Engineer: The target is a plasmid stabilization protein from Bacteroidota, possibly one domain of it: MEKIIIYLPEVRIYFNDLMDVLFKQEYFGFMDSAEEYVLKIKSFIEENIATFPAKNTPVELQQYGEKYLTYKANEHTSWYIFFSQIEQNYFIKFITNNHTSLAAKLNIDY

The starting antibody Fv is: VH: QVQLVQSGGGLVQPGGSLRVSCAASGFDLSYSWMDWVRQAPGKGFEWVGRSRSKYHNFTTEYAASVRGRFTISRHTSEDLLYLELNTVKTEDTAVYFCARVRVFPLLPVWLALGSDIWGQGTMVTVSS VL: DIQMTQSPSSVSASVGDRVIITCRASQGIDYLLAWYQQKPGRAPRLLIYDASTLQSGVPSRFSGRGSGTEFTLTINSLQPEDFATYYCQQLYSTPFTFGGGTKVEIK

A model of the two together, with the target as the first chain:
Amino acid sequence: MEKIIIYLPEVRIYFNDLMDVLFKQEYFGFMDSAEEYVLKIKSFIEENIATFPAKNTPVELQQYGEKYLTYKANEHTSWYIFFSQIEQNYFIKFITNNHTSLAAKLNIDY
Amino acid sequence: QVQLVQSGGGLVQPGGSLRVSCAASGFDLSYSWMDWVRQAPGKGFEWVGRSRSKYHNFTTEYAASVRGRFTISRHTSEDLLYLELNTVKTEDTAVYFCARVRVFPLLPVWLALGSDIWGQGTMVTVSS
Amino acid sequence: DIQMTQSPSSVSASVGDRVIITCRASQGIDYLLAWYQQKPGRAPRLLIYDASTLQSGVPSRFSGRGSGTEFTLTINSLQPEDFATYYCQQLYSTPFTFGGGTKVEIK
Repeated sequence: MEKIIIYLPEVRIYFNDLMDVLFKQEYFGFMDSAEEYVLKIKSFIEENIATFPAKNTPVELQQYGEKYLTYKANEHTSWYIFFSQIEQNYFIKFITNNHTSLAAKLNIDY
Repeated sequence: QVQLVQSGGGLVQPGGSLRVSCAASGFDLSYSWMDWVRQAPGKGFEWVGRSRSKYHNFTTEYAASVRGRFTISRHTSEDLLYLELNTVKTEDTAVYFCARVRVFPLLPVWLALGSDIWGQGTMVTVSS
Repeated sequence: DIQMTQSPSSVSASVGDRVIITCRASQGIDYLLAWYQQKPGRAPRLLIYDASTLQSGVPSRFSGRGSGTEFTLTINSLQPEDFATYYCQQLYSTPFTFGGGTKVEIK
């Protein structure tokens, strides 16, 4: 059976909000469009979630899922994607980045 | 054409008040973070304060040197930004610039990256 | 407050020269540093943000590098329009302080 990736409502809302503010700020005048930026995050999840060894979520953050992926978007920005897995079903429950206070709890590996 | 055009300024006595205005065109001021920065004659720059965008309910921050004396405000329907200088001192003498801050919205965190659009500057002279 | 120490305070150079300007922070600011150019009587112009990212419309002879506490702006082949004063600014924490400036003068 092929893997199934399910984005929980909070994550879908997050992606839409991110896309909207990136567009309103006109951040990507010389780079990928706001849609393409968010699509790259989703593509990374879809291409890697079943094949790359995900890291275990620290106990303090287990409410967000048992494992997480790291997507390095550029030299300064990393995205952390939290999920739970049941058989071939991957539930994407939360996403954050290296500039948040929540992400500081992941920096044990720095 | 994206630009910031300033007005106001001039001579004011110590203890007095003055307003400097900044008019935006070519972009929606309500979605922009805006800084006030000053440059004393023959000197470098001093950051004065910041007004965040409508995403942050237009909250403001100030340098300690002006906190309690200066106020940043907006007339959002007219794309106007104001700096009100109250209880001015001679050390407030400077050219005042408004500037649009380039921002990366890494929700919920927003990173200020630098100021990409600047007004032409407005001279404020505090003298007896 | 984070102090930004800029060196040299001035440099005399000829067209075609490579000019290197240094900015040092009194504490770590990651990569949250901008570089500006200012000509007399004019507003500053953003050259570089995020320590190394070139602002749109800025010539590629300008480059920035550094992180943490040490940053440099390099002009690889000085042009007549590059004679100006250059400033860094840290965007890490309030107050968002500027360096003292570096005046680049024609020799």

How does it sit?

Analyst: Every structure and outcome here is computed, with nothing measured in a lab. Numbering is sequential along each chain; HC and LC mark the antibody's heavy and light chains, and unprefixed residues are the target's.

CDR-H3 dominates. HC F104 rests against L22 and Y27, and HC L106 against T77, W79 and H99. HC L107 lies on Y14, D17 and V21, with backbone hydrogen bonds to Y14 and N97. From other loops, HC Y55 meets V21, and LC Y31 engages H76 and H99.

Engineer: Does HC Y55->W/HC L107->V weaken or strengthen the association?

Analyst: It weakens it greatly, by prediction. The replacements put a larger ring in CDR-H2 and a shorter branched side chain in CDR-H3, both at positions that touch helical V21. No reliable pose emerges, so contacts cannot apportion the blame.

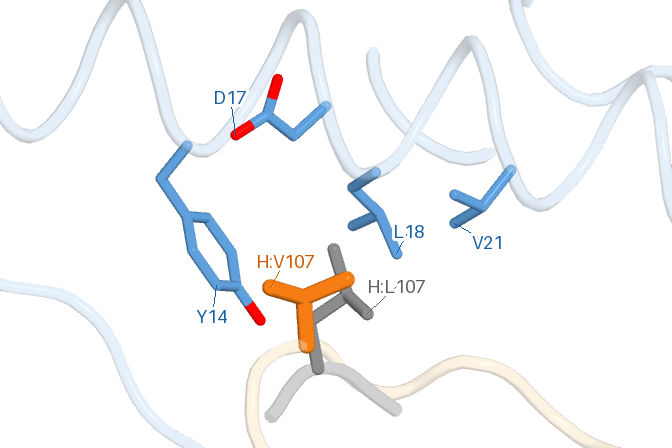
HC L107->V is shown near Y14, D17, L18 and V21, with the old side chain gray, the new one orange and target residues blue. In every panel, a dashed line is a polar contact in that particular model; the text counts only contacts that most of the models share.

Engineer: How would you describe the impact of LC Y31->G on binding?

Analyst: Negative, the prediction says. This CDR-L1 tyrosine lies against H76 and H99, hydrogen bonding to H99 and the H76 backbone. Glycine only grazes H76. LC L32 and LC D50 pick up contacts with H76, apparently too little to replace the ring and hydroxyl.

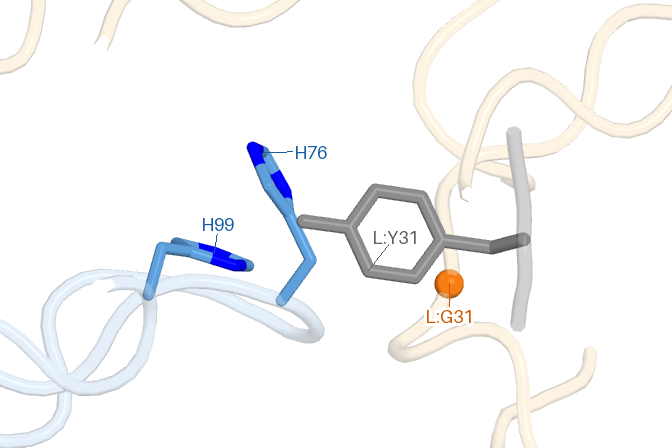
LC Y31->G is shown with H76 and H99.

Engineer: Is HC H56->N/LC D50->Q a stronger or weaker binder than the parent, our best design so far?

Analyst: Stronger, as modelled, so it becomes the parent. In CDR-L2, aspartate only brushes H76, whereas glutamine settles against it with a backbone hydrogen bond. LC S52 gains a hydrogen bond to E75, and HC Y55 reaches K24. HC position 56 makes no steady contact either way. A longer, neutral side chain may suit the loop bearing acidic E75, but neither replacement is tested alone.

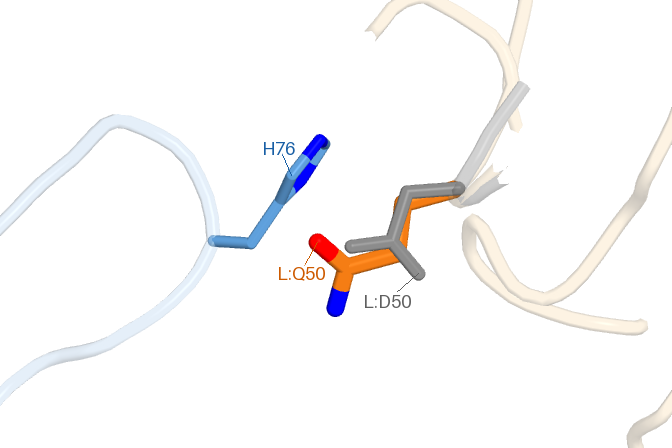
LC D50->Q is shown beside H76.

Engineer: Does HC S115->M still hold onto the target as well as before?

Analyst: Yes, about as well in the prediction, and the parent stays. Neither side chain at this CDR-H3 position steadily touches the target. The pose shifts, with HC Y55 trading K24 for D17, and Q25 hydrogen bonding to HC R102 and HC V103 instead of HC Y31. Gains and losses may cancel.

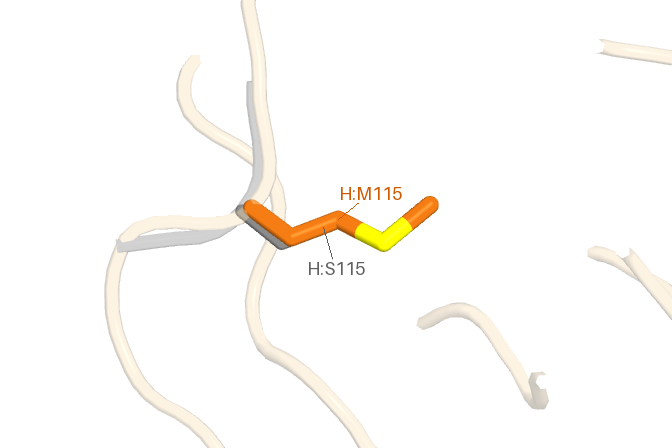
HC S115->M is shown with the old binder laid onto the new pose and no target residue close enough to draw.

Engineer: What does HC V103->L/HC L106->A do to the strength of the complex?

Analyst: Nothing notable is predicted, so neither is kept. HC position 103 skims Q25 and Y27 either way. HC A106 gives up leucine's packing against T77, W79 and N97, but retains H99 and the backbone hydrogen bond to N97, which may be enough here.

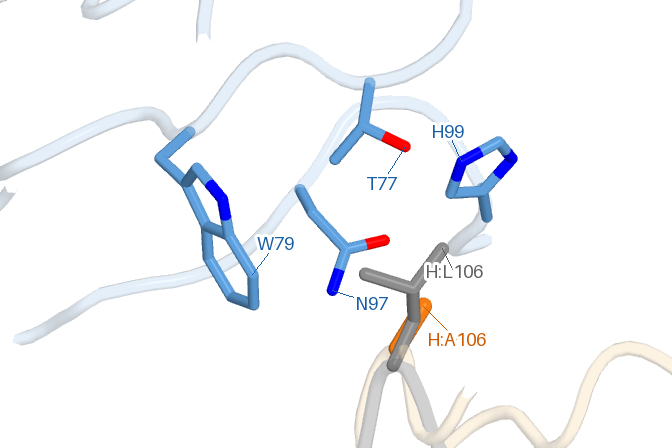
HC L106->A is shown among T77, W79, N97 and H99.

Engineer: I'm tempted to drop HC L107->F from the panel. Would that mean missing a better binder?

Analyst: No, drop it; predicted binding declines. Phenylalanine keeps leucine's contacts with Y14, D17 and L18 and adds V21, while HC W110 loses Q25. The bulkier ring may disturb the loop's fit, though the contacts don't clearly explain the decline.

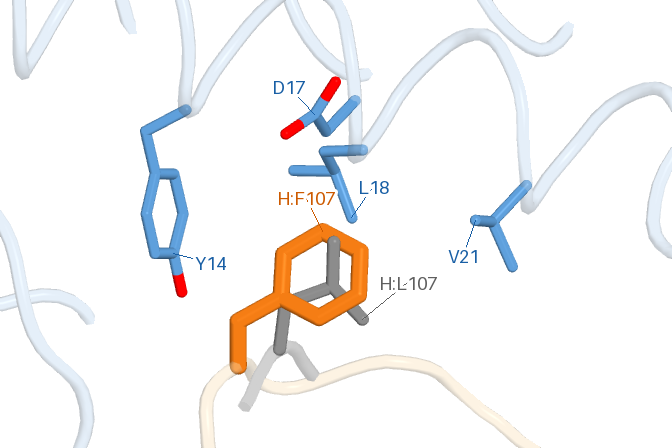
HC L107->F is shown with Y14, D17, L18 and V21.

Engineer: Does HC R102->Y/HC L113->I weaken or strengthen the association?

Analyst: Neither, as computed, and the parent stands. In the parent, HC R102 only grazes the Y27 to G29 stretch, while HC L113 leans on Y27. Afterwards the new tyrosine rests on Y27 and the isoleucine has no steady contact, so one CDR-H3 position seems to take over from the other.

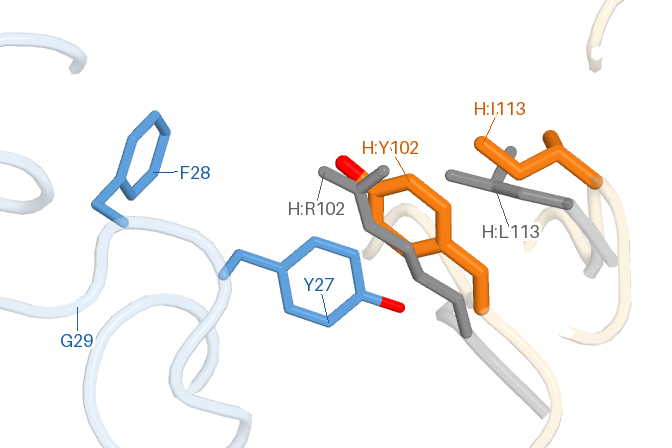
HC R102->Y/HC L113->I is shown near Y27, F28 and G29.

Engineer: How would you describe the impact of HC Y55->F/HC L107->P?

Analyst: Negligible, going by the prediction, so the parent is unchanged. HC F55 lacks the hydroxyl that bonds to D20 but still covers V21 and K24. Proline trades leucine's packing for V21 and preserves the backbone hydrogen bond to Y14. The CDR-L2 hydrogen bonds to E75 and H76 also go. The retained ring and backbone bond may explain the tolerance.

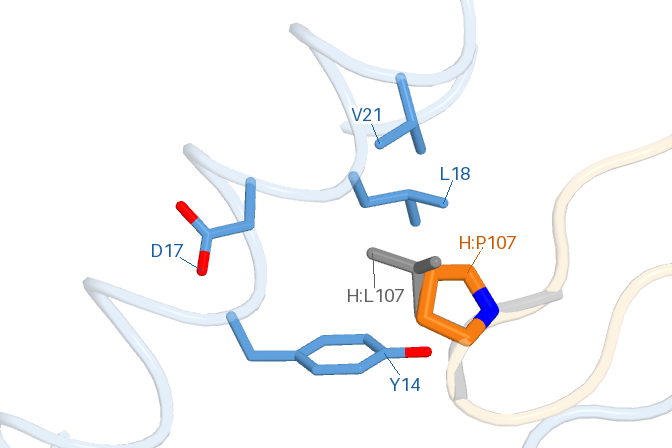
HC L107->P is shown with Y14, D17, L18 and V21.

Engineer: Is HC D116->I a stronger or weaker binder than the parent?

Analyst: Neither; it is modelled about on par and isn't carried forward. This CDR-H3 aspartate hardly reaches F28, and isoleucine makes no lasting contact, suggesting a peripheral position. HC F104 loses Y37 and HC L106 loses T77 without evident cost.

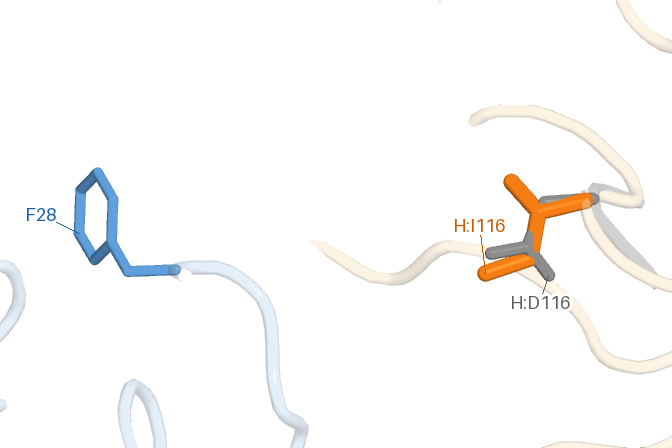
HC D116->I is shown near F28.

Engineer: Does HC Y55->I/HC L107->N still hold on as well as before?

Analyst: No, it is expected to hold on far less well. Isoleucine removes the ring against V21 and K24 and the hydroxyl for D20, while asparagine puts a polar amide where leucine meets Y14 and L18. Either could spoil the fit to the helix, but there is no dependable pose to check.

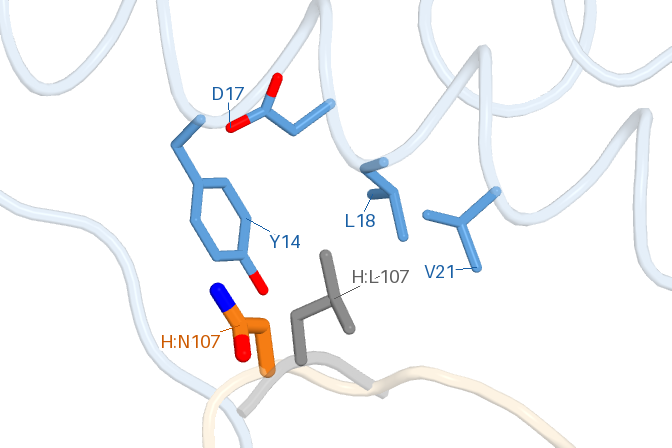
HC L107->N is shown with Y14, D17, L18 and V21.

Engineer: What does HC Y55->K/LC S52->Y do to the strength of the complex?

Analyst: It weakens it sharply in the prediction. Lysine forms a salt bridge with D20 and keeps V21 but loses K24. LC Y52 lies against H76 in place of serine's hydrogen bond to E75, and LC Q50 loses its backbone bond to H76. The new charge pair apparently cannot offset these losses.

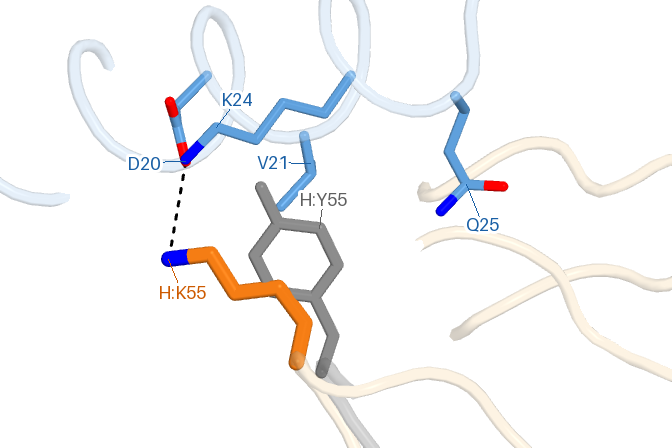
HC Y55->K is shown with D20, V21, K24 and Q25.

Engineer: Would dropping HC Y55->S/HC F104->G mean missing a better binder?

Analyst: No, drop it; computed binding falls steeply. Both rings disappear, one from V21 and K24, the other from the hydrophobic patch of L22, Y27 and Y37. Glycine may also loosen CDR-H3. With no trustworthy pose, these reasons remain inferences.

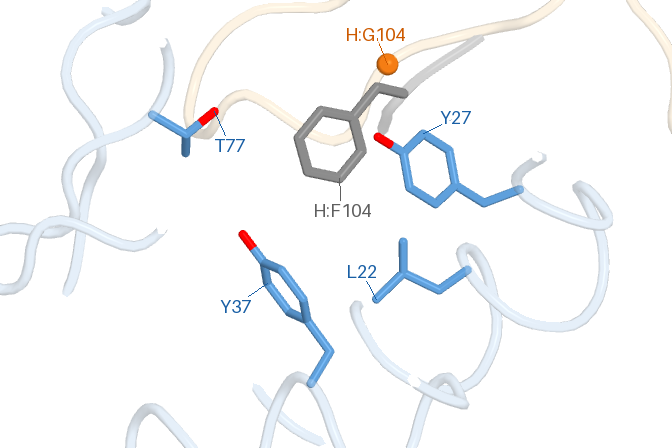
HC F104->G is shown laid onto the parent's pose, with L22, Y27, Y37 and T77.

Engineer: Does HC L106->Y weaken or strengthen the association?

Analyst: It strengthens it, as predicted, and this design becomes the parent. Tyrosine gives up W79 but keeps T77, N97, H99 and the backbone bond to N97, and adds a hydrogen bond to T77. A ring with a polar tip plausibly suits this partly polar site. Other contacts rearrange too: HC P105 takes over L18 from HC L107, and LC S52 bonds to H76.

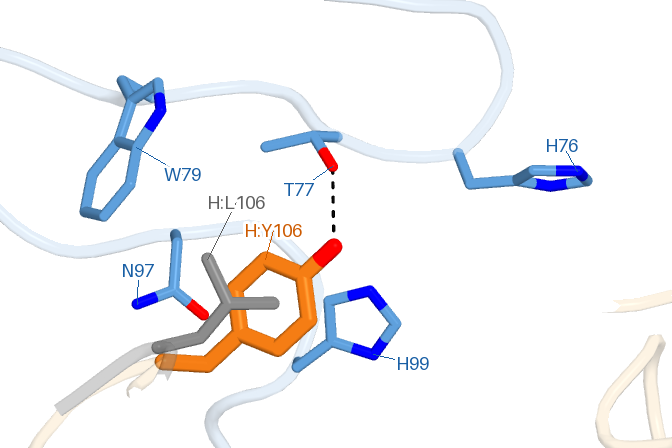
HC L106->Y is shown among H76, T77, W79, N97 and H99.

Engineer: How would you describe the impact of HC Y55->W/HC Y106->F?

Analyst: Strongly negative, by prediction. Tryptophan still covers V21 and K24 but loses the D20 hydrogen bond. Phenylalanine keeps tyrosine's packing and adds W79, yet loses the bonds to T77 and N97. That suggests the polar contacts matter, although tryptophan's bulk could contribute, since the earlier HC F55 design tolerates losing the D20 bond.

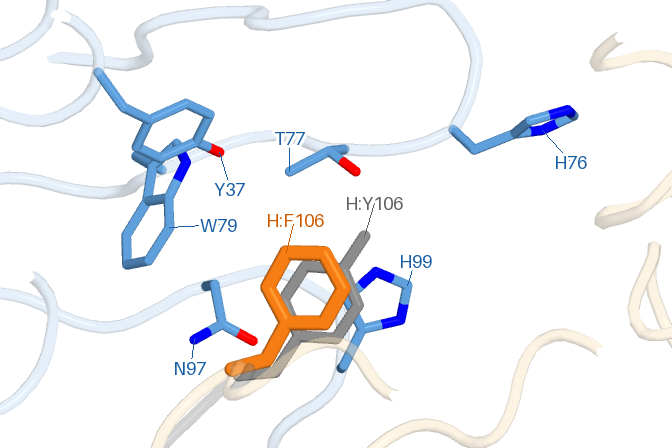
HC Y106->F is shown with Y37, H76, T77, W79, N97 and H99.

Engineer: Is HC V109->L a stronger or weaker binder than the parent?

Analyst: Much weaker, as modelled. This CDR-H3 valine sits against T100 in a target loop; leucine loses that and only brushes H99. Valine's compact, beta-branched shape may fit the space or steady CDR-H3, but the contact change alone hardly explains so large a drop.

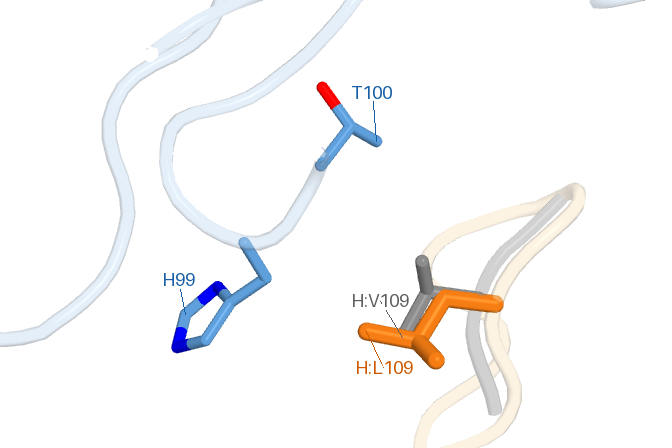
HC V109->L is shown beside H99 and T100.

Engineer: Which design comes out best overall?

Analyst: The one carrying HC H56->N/HC L106->Y/LC D50->Q. It is predicted to bind far better than the start, with a confidently modelled interface. Its sequence is: VH: QVQLVQSGGGLVQPGGSLRVSCAASGFDLSYSWMDWVRQAPGKGFEWVGRSRSKYNNFTTEYAASVRGRFTISRHTSEDLLYLELNTVKTEDTAVYFCARVRVFPYLPVWLALGSDIWGQGTMVTVSS VL: DIQMTQSPSSVSASVGDRVIITCRASQGIDYLLAWYQQKPGRAPRLLIYQASTLQSGVPSRFSGRGSGTEFTLTINSLQPEDFATYYCQQLYSTPFTFGGGTKVEIK

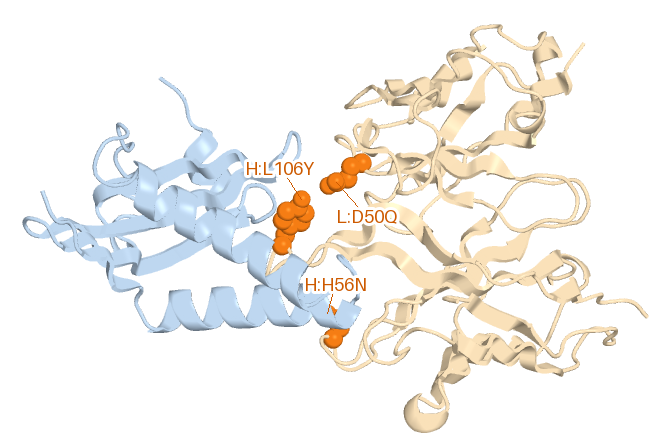
The whole final complex is shown with the target pale blue, the binder pale orange and side chains that differ from the start as orange spheres.

Engineer: So what does this target want from a binder?

Analyst: The predictions favor a largely hydrophobic CDR-H3 with well-placed hydrogen bonds. Single replacements give the clearest evidence: tyrosine over leucine at HC 106, facing T77 and N97; leucine over phenylalanine at HC 107, against Y14; valine over leucine at HC 109, against T100; and tyrosine over glycine at LC 31, on H76 and H99.

Paired replacements more tentatively favor tyrosine or phenylalanine at HC 55 across V21 and K24, phenylalanine at HC 104 on the L22 patch, and neutral, polar LC Q50 and LC S52 beside E75 and H76. HC N56 accompanies a gain without any steady contact.

The predictions argue against stripping interface rings or assuming that extra bulk or a salt bridge helps. Every design with tryptophan, isoleucine, lysine or serine at HC 55 fares far worse, though always alongside another replacement. The changes at peripheral HC 115 and HC 116 offer no predicted gain.